The target is SH3 domain-binding glutamic acid-rich-like protein 3.

Target sequence: MGVKLYYTTVTASREVKSQQAEVMRILESKNIVFEMIDISVGNEVREEMRSKAGNPSAVPPQIFNDDQYCGDYQSFSAAVEEDKVLKFLKMA

Starting minibinder sequence: SPITLAEVLAEFRRLYRRHRRVLERYIAANGGGGEEAEEAEADFRRMMRASLRQMLLRWRQAQ

Predicted complex (target, then binder):
């Protein structure tokens, strides 16, 4: 198993589009392999993301390692600036 | 034992079809065209390429 990124194919939010693209770019640049899970395919997937994140209002991007919640864009971005991405992903 | 490349590609085709249907419904609900629709199409292609790449990388790691 491993790192999972919940994202959305469709959204009216330019912020969400920008944030999920940034997460993808950084994970790829660090050679971190991840699974992409699209919440736009159905309410069940969105509710799964929200339940696992412990936040009924959670929006993409949401990042997990297997079933462990790592964080949202804000916490990911902070980890990038601190050069602690592997710790954030619970890989270190 | 690990899944085969053929199984990975079959899974990708199913994922692609599901996401394509979502995109088509989204575009139809928003008037069927225009700049927003073109942007959504571009985002879709980008996400599908990334999804396939990650599926193949995960498959390779499992070999």
């Amino acid at each position: 198993m491993g790192v999972k990124l919940y994202y959305t194919t469709v959204t009216a939010s330019r912020e969400v589009k920008s944030q999920q693209a940034e997460v993808m770019r950084i994970l790829e640049s660090k050679n971190i392999v991840f699974e992409m899970i699209d919440i736009s395919v159905g309410n069940e997937v969105r509710e799964e993301m929200r339940s696992k994140a412990g936040n009924p209002s959670a929006v993409p991007p949401q990042i997990f390692n297997d079933d462990q919640y790592c964080g949202d864009y804000q916490s990911f971005s902070a980890a990038v600036e601190e050069d602690k991405v592997l710790k954030f992903l619970k890989m270190a | 034992s690990p899944i085969t490349l053929a199984e990975v590609l079959a899974e990708f085709r199913r994922l692609y079809r599901r996401h394509r249907r979502v995109l088509e419904r989204y575009i139809a609900a928003n008037g069927g065209g225009g700049e927003e629709a073109e942007e959504a199409e571009a985002d879709f292609r980008r996400m599908m390429r990334a999804s396939l790449r990650q599926m193949l990388l995960r498959w390779r790691q499992a070999q």

All structures and outcomes described here were predicted by a model, not measured in an experiment.

## Variant 1: position 47

The first mutation was M to W at position 47, in the binder's second helix, where methionine lay against target Y7 and M24. Predicted affinity was essentially unchanged, and the starting design remained the incumbent. Tryptophan kept both contacts and also reached target Q20, A21 and M36. Binder R46 and A50 met target M24, and binder R53 formed a salt bridge with target E28. The wider footprint brought no advantage, perhaps because accommodating the large ring offset the added packing.

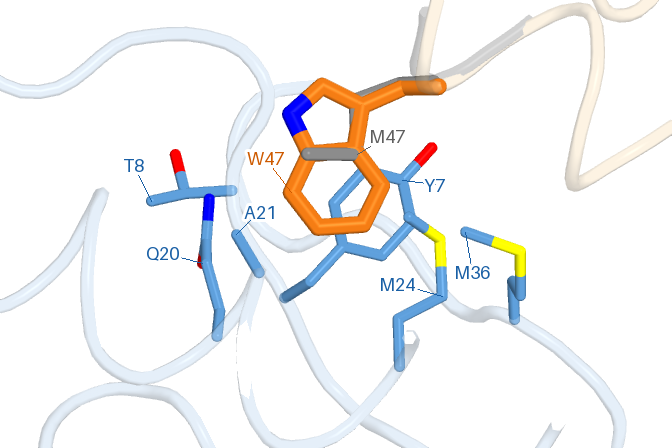
M to W at position 47, with the old side chain in gray, the new one in orange, and target residues including Y7, M24 and M36 in blue. Each close-up shows one of several predicted models, with close polar atoms joined by dashes; the text goes by what most predictions agree on, which may be fewer bonds.

## Variant 2: positions 30 and 48

This variant combined N to R at position 30, in the first helix, with M to Q at position 48, in the second. Binder N30 had no consistent target contact, and M48 only grazed target Y7. Predicted affinity rose sharply, and both mutations were carried forward. The new residues were just as peripheral as the old. Elsewhere, binder M47 exchanged target M24 for T9, and binder H19 lost touch with target V41. These contacts do not explain the gain, and neither mutation can be credited alone.

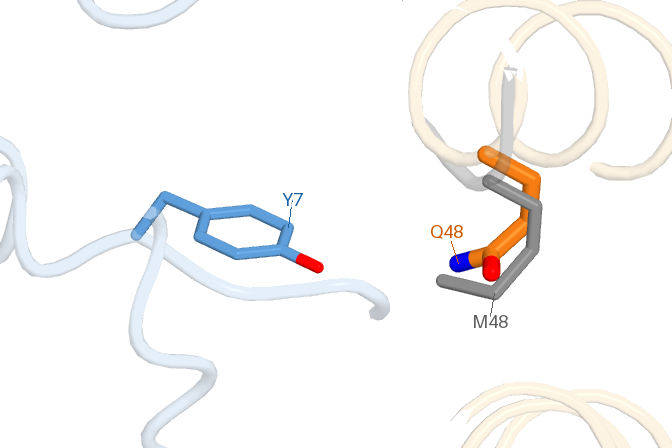
M to Q at position 48, beside target Y7.

## Variant 3: position 47

The mutation M to A at position 47 shortened a side chain that now rested on target Y7 and T9. The variant was a poorer predicted binder and was set aside. Alanine retained only Y7, while binder H19 lost its hydrogen bond to target D38 and regained contact with V41. A methyl group was probably too small to fill this part of the interface.

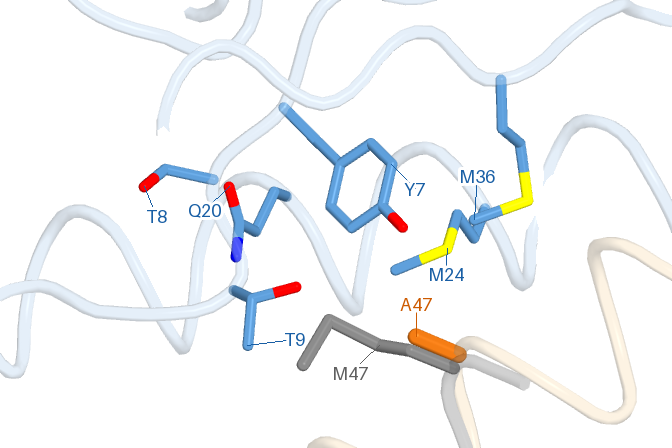
M to A at position 47, with target Y7, T9 and M24.

## Variant 4: position 54

In the second helix, M replaced a glutamine that lay against target F34 and hydrogen-bonded to its backbone. With this mutation, Q to M at position 54, predicted affinity fell steeply, so the incumbent stayed. Methionine touched target V33 and F34 but made no hydrogen bond. Extra nonpolar contact apparently could not replace the directional interaction of the amide.

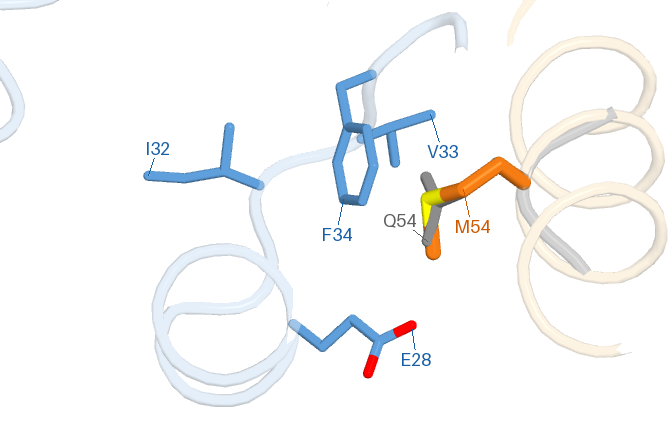
Q to M at position 54, near target V33 and F34.

## Variant 5: positions 26 and 58

Here Y to R at position 26 accompanied R to S at position 58. Binder Y26, in the first helix, touched target V10 and hydrogen-bonded to the T11 backbone. Binder R58, in the second, contacted target V33 and E35 and hydrogen-bonded to the F34 backbone. Predicted affinity held about level, and the incumbent was kept. The binder adopted a different pose, however, with its R26 against target V33 and E35 and its S58 just brushing target V10. The tie therefore did not show that either original residue was dispensable in the earlier arrangement.

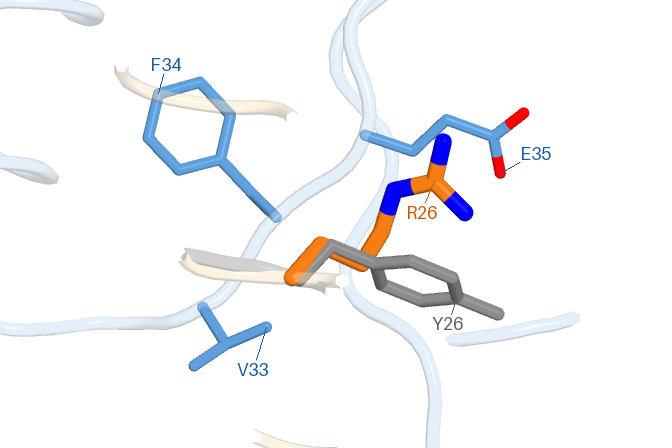
Y to R at position 26, with the old binder overlaid on the variant's pose beside target V33, F34 and E35.

## Variant 6: positions 23 and 54

The mutations were L to V at position 23 and Q to L at position 54. Binder L23, in the first helix, had only marginal contact with target T9 and V10, while Q54 bonded to the backbone of target F34. The pair was predicted to impair binding severely and was dropped. The model could not place the binder with confidence. Leucine's inability to form the side-chain hydrogen bond was a plausible cause, though this variant did not separate the two mutations.

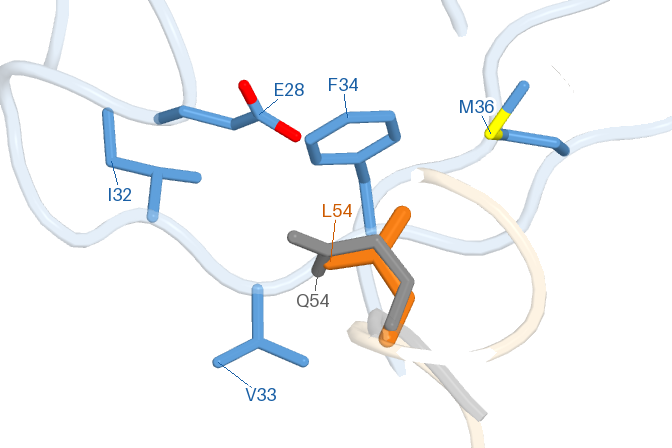
Q to L at position 54, overlaid on the incumbent's pose near target V33, F34 and M36.

## Variant 7: position 47

Next came M to L at position 47, where the incumbent's methionine contacted target Y7 and T9. Predicted affinity increased, making this variant the incumbent. Leucine sat against target Y7 and M24, and binder R58 gained a salt bridge with target E35. Since alanine had fared worse and tryptophan had added nothing in the starting design, the benefit probably came from the fit of a medium-sized, branched hydrophobic side chain.

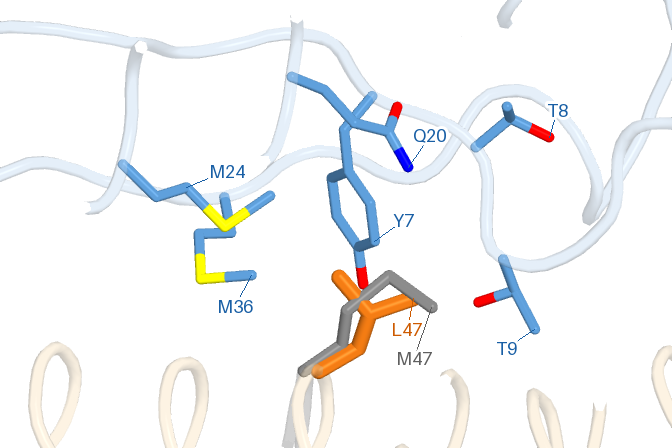
M to L at position 47, with target Y7, T9 and M24.

## Variant 8: position 51

The mutation S to Y at position 51 replaced a small second-helix residue that lay against target M36. Predicted affinity was much lower, and serine was retained. Tyrosine reached target Y7 as well as M36, but its ring may have crowded a place where the helix ran close to the target.

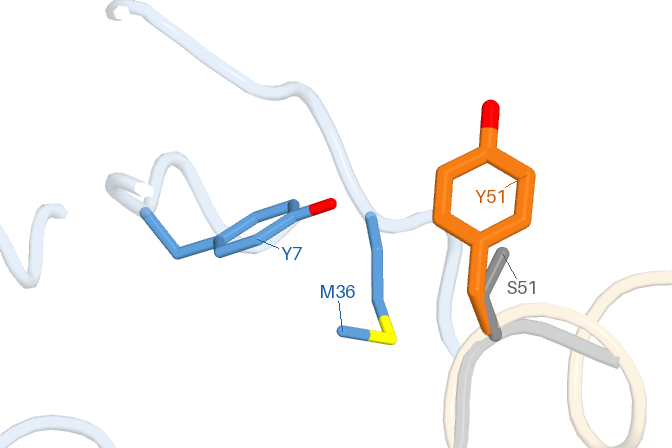
S to Y at position 51, beside target Y7 and M36.

## Variant 9: positions 43 and 44

Two neighbors in the second helix changed together: D to Y at position 43 and F to K at position 44. Binder D43 formed a salt bridge with target K17, and binder F44 rested on target T9. This was a far poorer predicted binder, and neither mutation was kept. No reliable pose emerged. Removing the charge pair, or substituting a positive charge for an aromatic contact, could each have contributed.

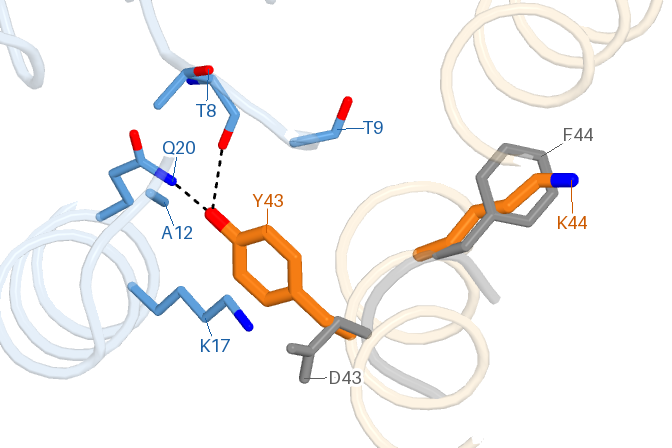
D to Y at position 43 and F to K at position 44, with target T9 and K17.

## Variant 10: position 57

Toward the end of the second helix, L to E at position 57 altered a residue that packed against target V33. Predicted affinity decreased greatly, leaving the incumbent in place. The binder shifted to another pose, in which glutamate made no lasting target contact. A carboxylate was probably a poor partner for the nonpolar valine.

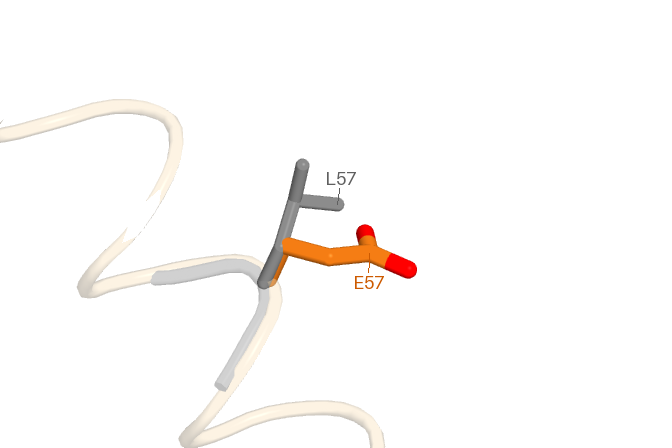
L to E at position 57, with the old binder overlaid on the variant's pose.

## Variant 11: position 57

The same leucine, lying against target V33, was changed by the mutation L to S at position 57. Predicted affinity fell a long way, and leucine stayed. Serine still touched V33, and binder Q54 gained a hydrogen bond to target E28. Together with the glutamate result, this suggested that position 57 needed a substantial hydrophobic surface to cover the valine.

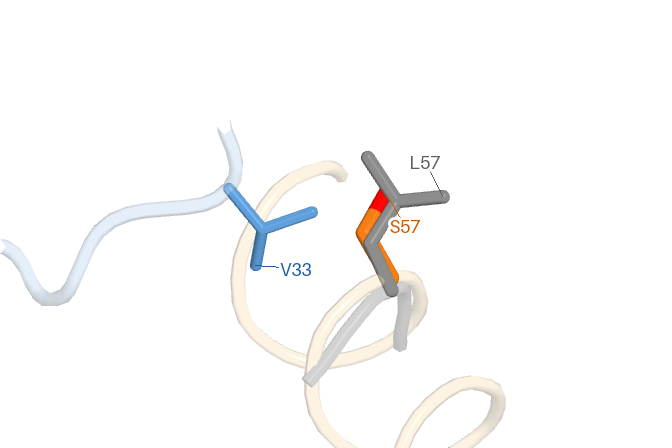
L to S at position 57, beside target V33.

## Variant 12: position 19

In the first helix, H to Y at position 19 replaced a histidine that both leaned on target D38 and hydrogen-bonded to it. The mutation was predicted to impair binding heavily and was not adopted. The model found no dependable placement for the binder. Tyrosine can donate a hydrogen bond, but its longer side chain may not have fitted beside the aspartate.

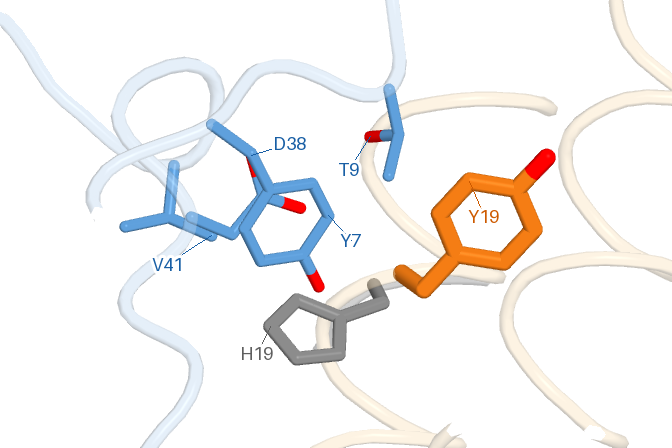
H to Y at position 19, near target D38 and V41.

## Variant 13: position 54

This time Q to L at position 54 was made alone, at the residue that touched target F34 and bonded to its backbone. Predicted affinity was far lower than the incumbent's, so glutamine remained. The pose was uncertain, showing that this mutation was disruptive without any change at position 23. Both nonpolar replacements, methionine and leucine, pointed to the backbone hydrogen bond as a likely anchor.

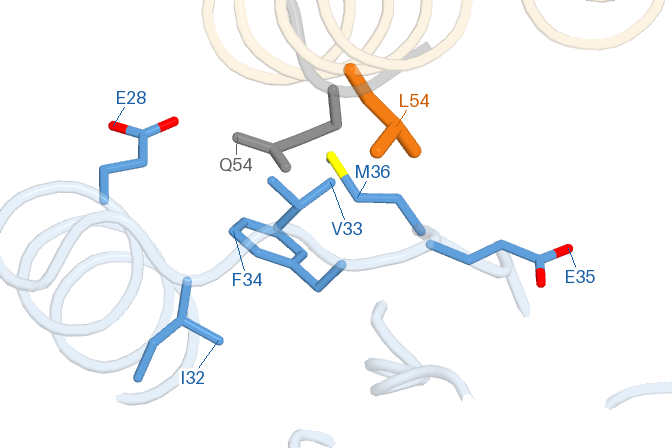
Q to L at position 54, overlaid on the incumbent's pose beside target V33, F34 and E35.

## Variant 14: position 26

The mutation Y to R at position 26 was also tried singly. The tyrosine lay across target V10 and T11 and hydrogen-bonded to the T11 backbone. Predicted affinity decreased, and the incumbent stood. Arginine kept only V10. The binder also lost the hydrogen bond from H19 to target D38, the contact of V22 with target V41, and the salt bridge from R58 to target E35. Tyrosine may have steadied this pose as a whole, whereas the earlier tie involving R26 came with a second mutation and another pose.

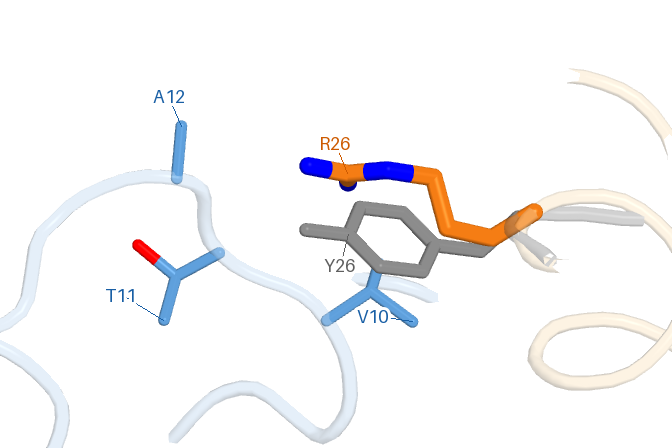
Y to R at position 26, with target V10, T11 and A12.

## Variant 15: position 61

Near the binder's C terminus, Q to R at position 61 changed another residue touching target V33. There was no appreciable change in predicted affinity, and the mutation was not carried forward. Arginine made the same contact, probably because either side chain could lay its methylene groups against the valine.

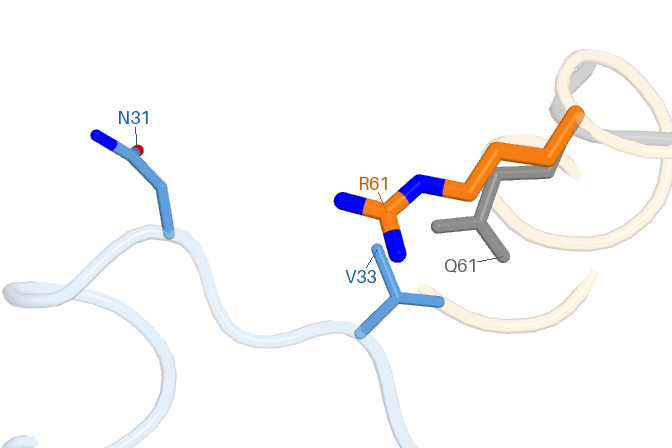
Q to R at position 61, near target N31 and V33.

## Variant 16: position 19

The mutation H to S at position 19 removed the ring that rested on target D38 and hydrogen-bonded to it. This variant was a better predicted binder and became the incumbent. Serine preserved the hydrogen bond without the packing contact. With serine ahead of histidine and tyrosine far behind, the site appeared to favor a compact donor that reached the aspartate without crowding it.

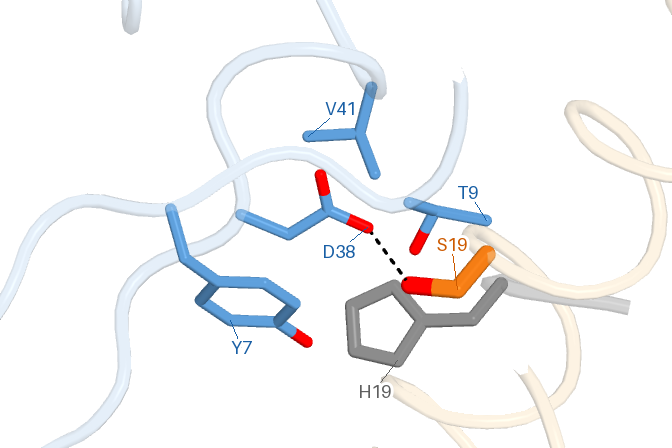
H to S at position 19, with target D38 and V41.

## Variant 17: position 58

The mutation R to Y at position 58 replaced an arginine that lay along target V33 and E35 and formed a salt bridge with the latter. Predicted affinity fell sharply, and arginine was kept. No pose could be assigned with confidence. In the incumbent's arrangement, a rigid, neutral ring would probably lose the charge pairing and fit poorly in the space used by the flexible arginine.

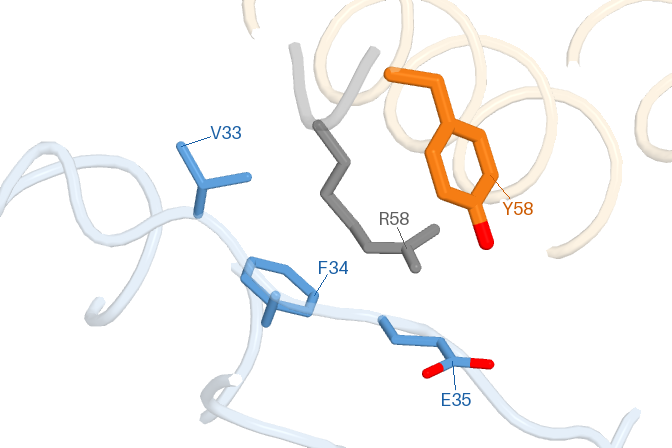
R to Y at position 58, overlaid on the incumbent's pose near target V33, F34 and E35.

## The final design and the target's preferences

Variant 16 ranked best overall, with much higher predicted affinity than the starting design and a confidently modelled interface. It carried H to S at position 19, N to R at position 30, M to L at position 47 and M to Q at position 48.

Final sequence: SPITLAEVLAEFRRLYRRSRRVLERYIAARGGGGEEAEEAEADFRRLQRASLRQMLLRWRQAQ

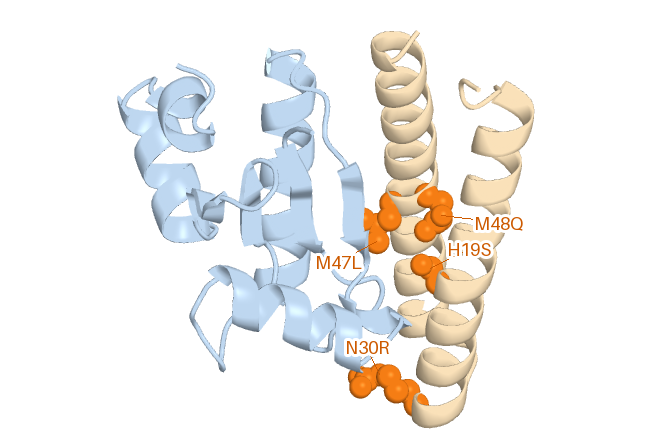
The final complex, with the target in pale blue, the binder in pale orange, and side chains that differ from the start as orange spheres.

On the binder's first helix, the predictions favored a small hydrogen-bond donor at position 19 for target D38, and tyrosine at position 26 for target V10 and the T11 backbone. Binder R18 and V22 added packing around target V41 but were never varied.

On the second helix, they favored leucine at position 47 against target Y7 and M24, a small residue at 51 beside target M36, and glutamine at 54 for the backbone of target F34. Further along, they preferred a hydrophobic residue at 57 over target V33 and arginine at 58 opposite target E35, while position 61 accepted glutamine or arginine. Binder D43 and F44, facing target K17 and T9, were supported only as a pair, as were the peripheral binder residues R30 and Q48.

The predictions disfavored tyrosine at positions 19, 51 and 58, alanine at 47, nonpolar replacements at 54, and polar or charged ones at 57. Touching more of the target was not enough to raise predicted affinity, which appeared to depend on matching each side chain to the available space while preserving the polar anchors.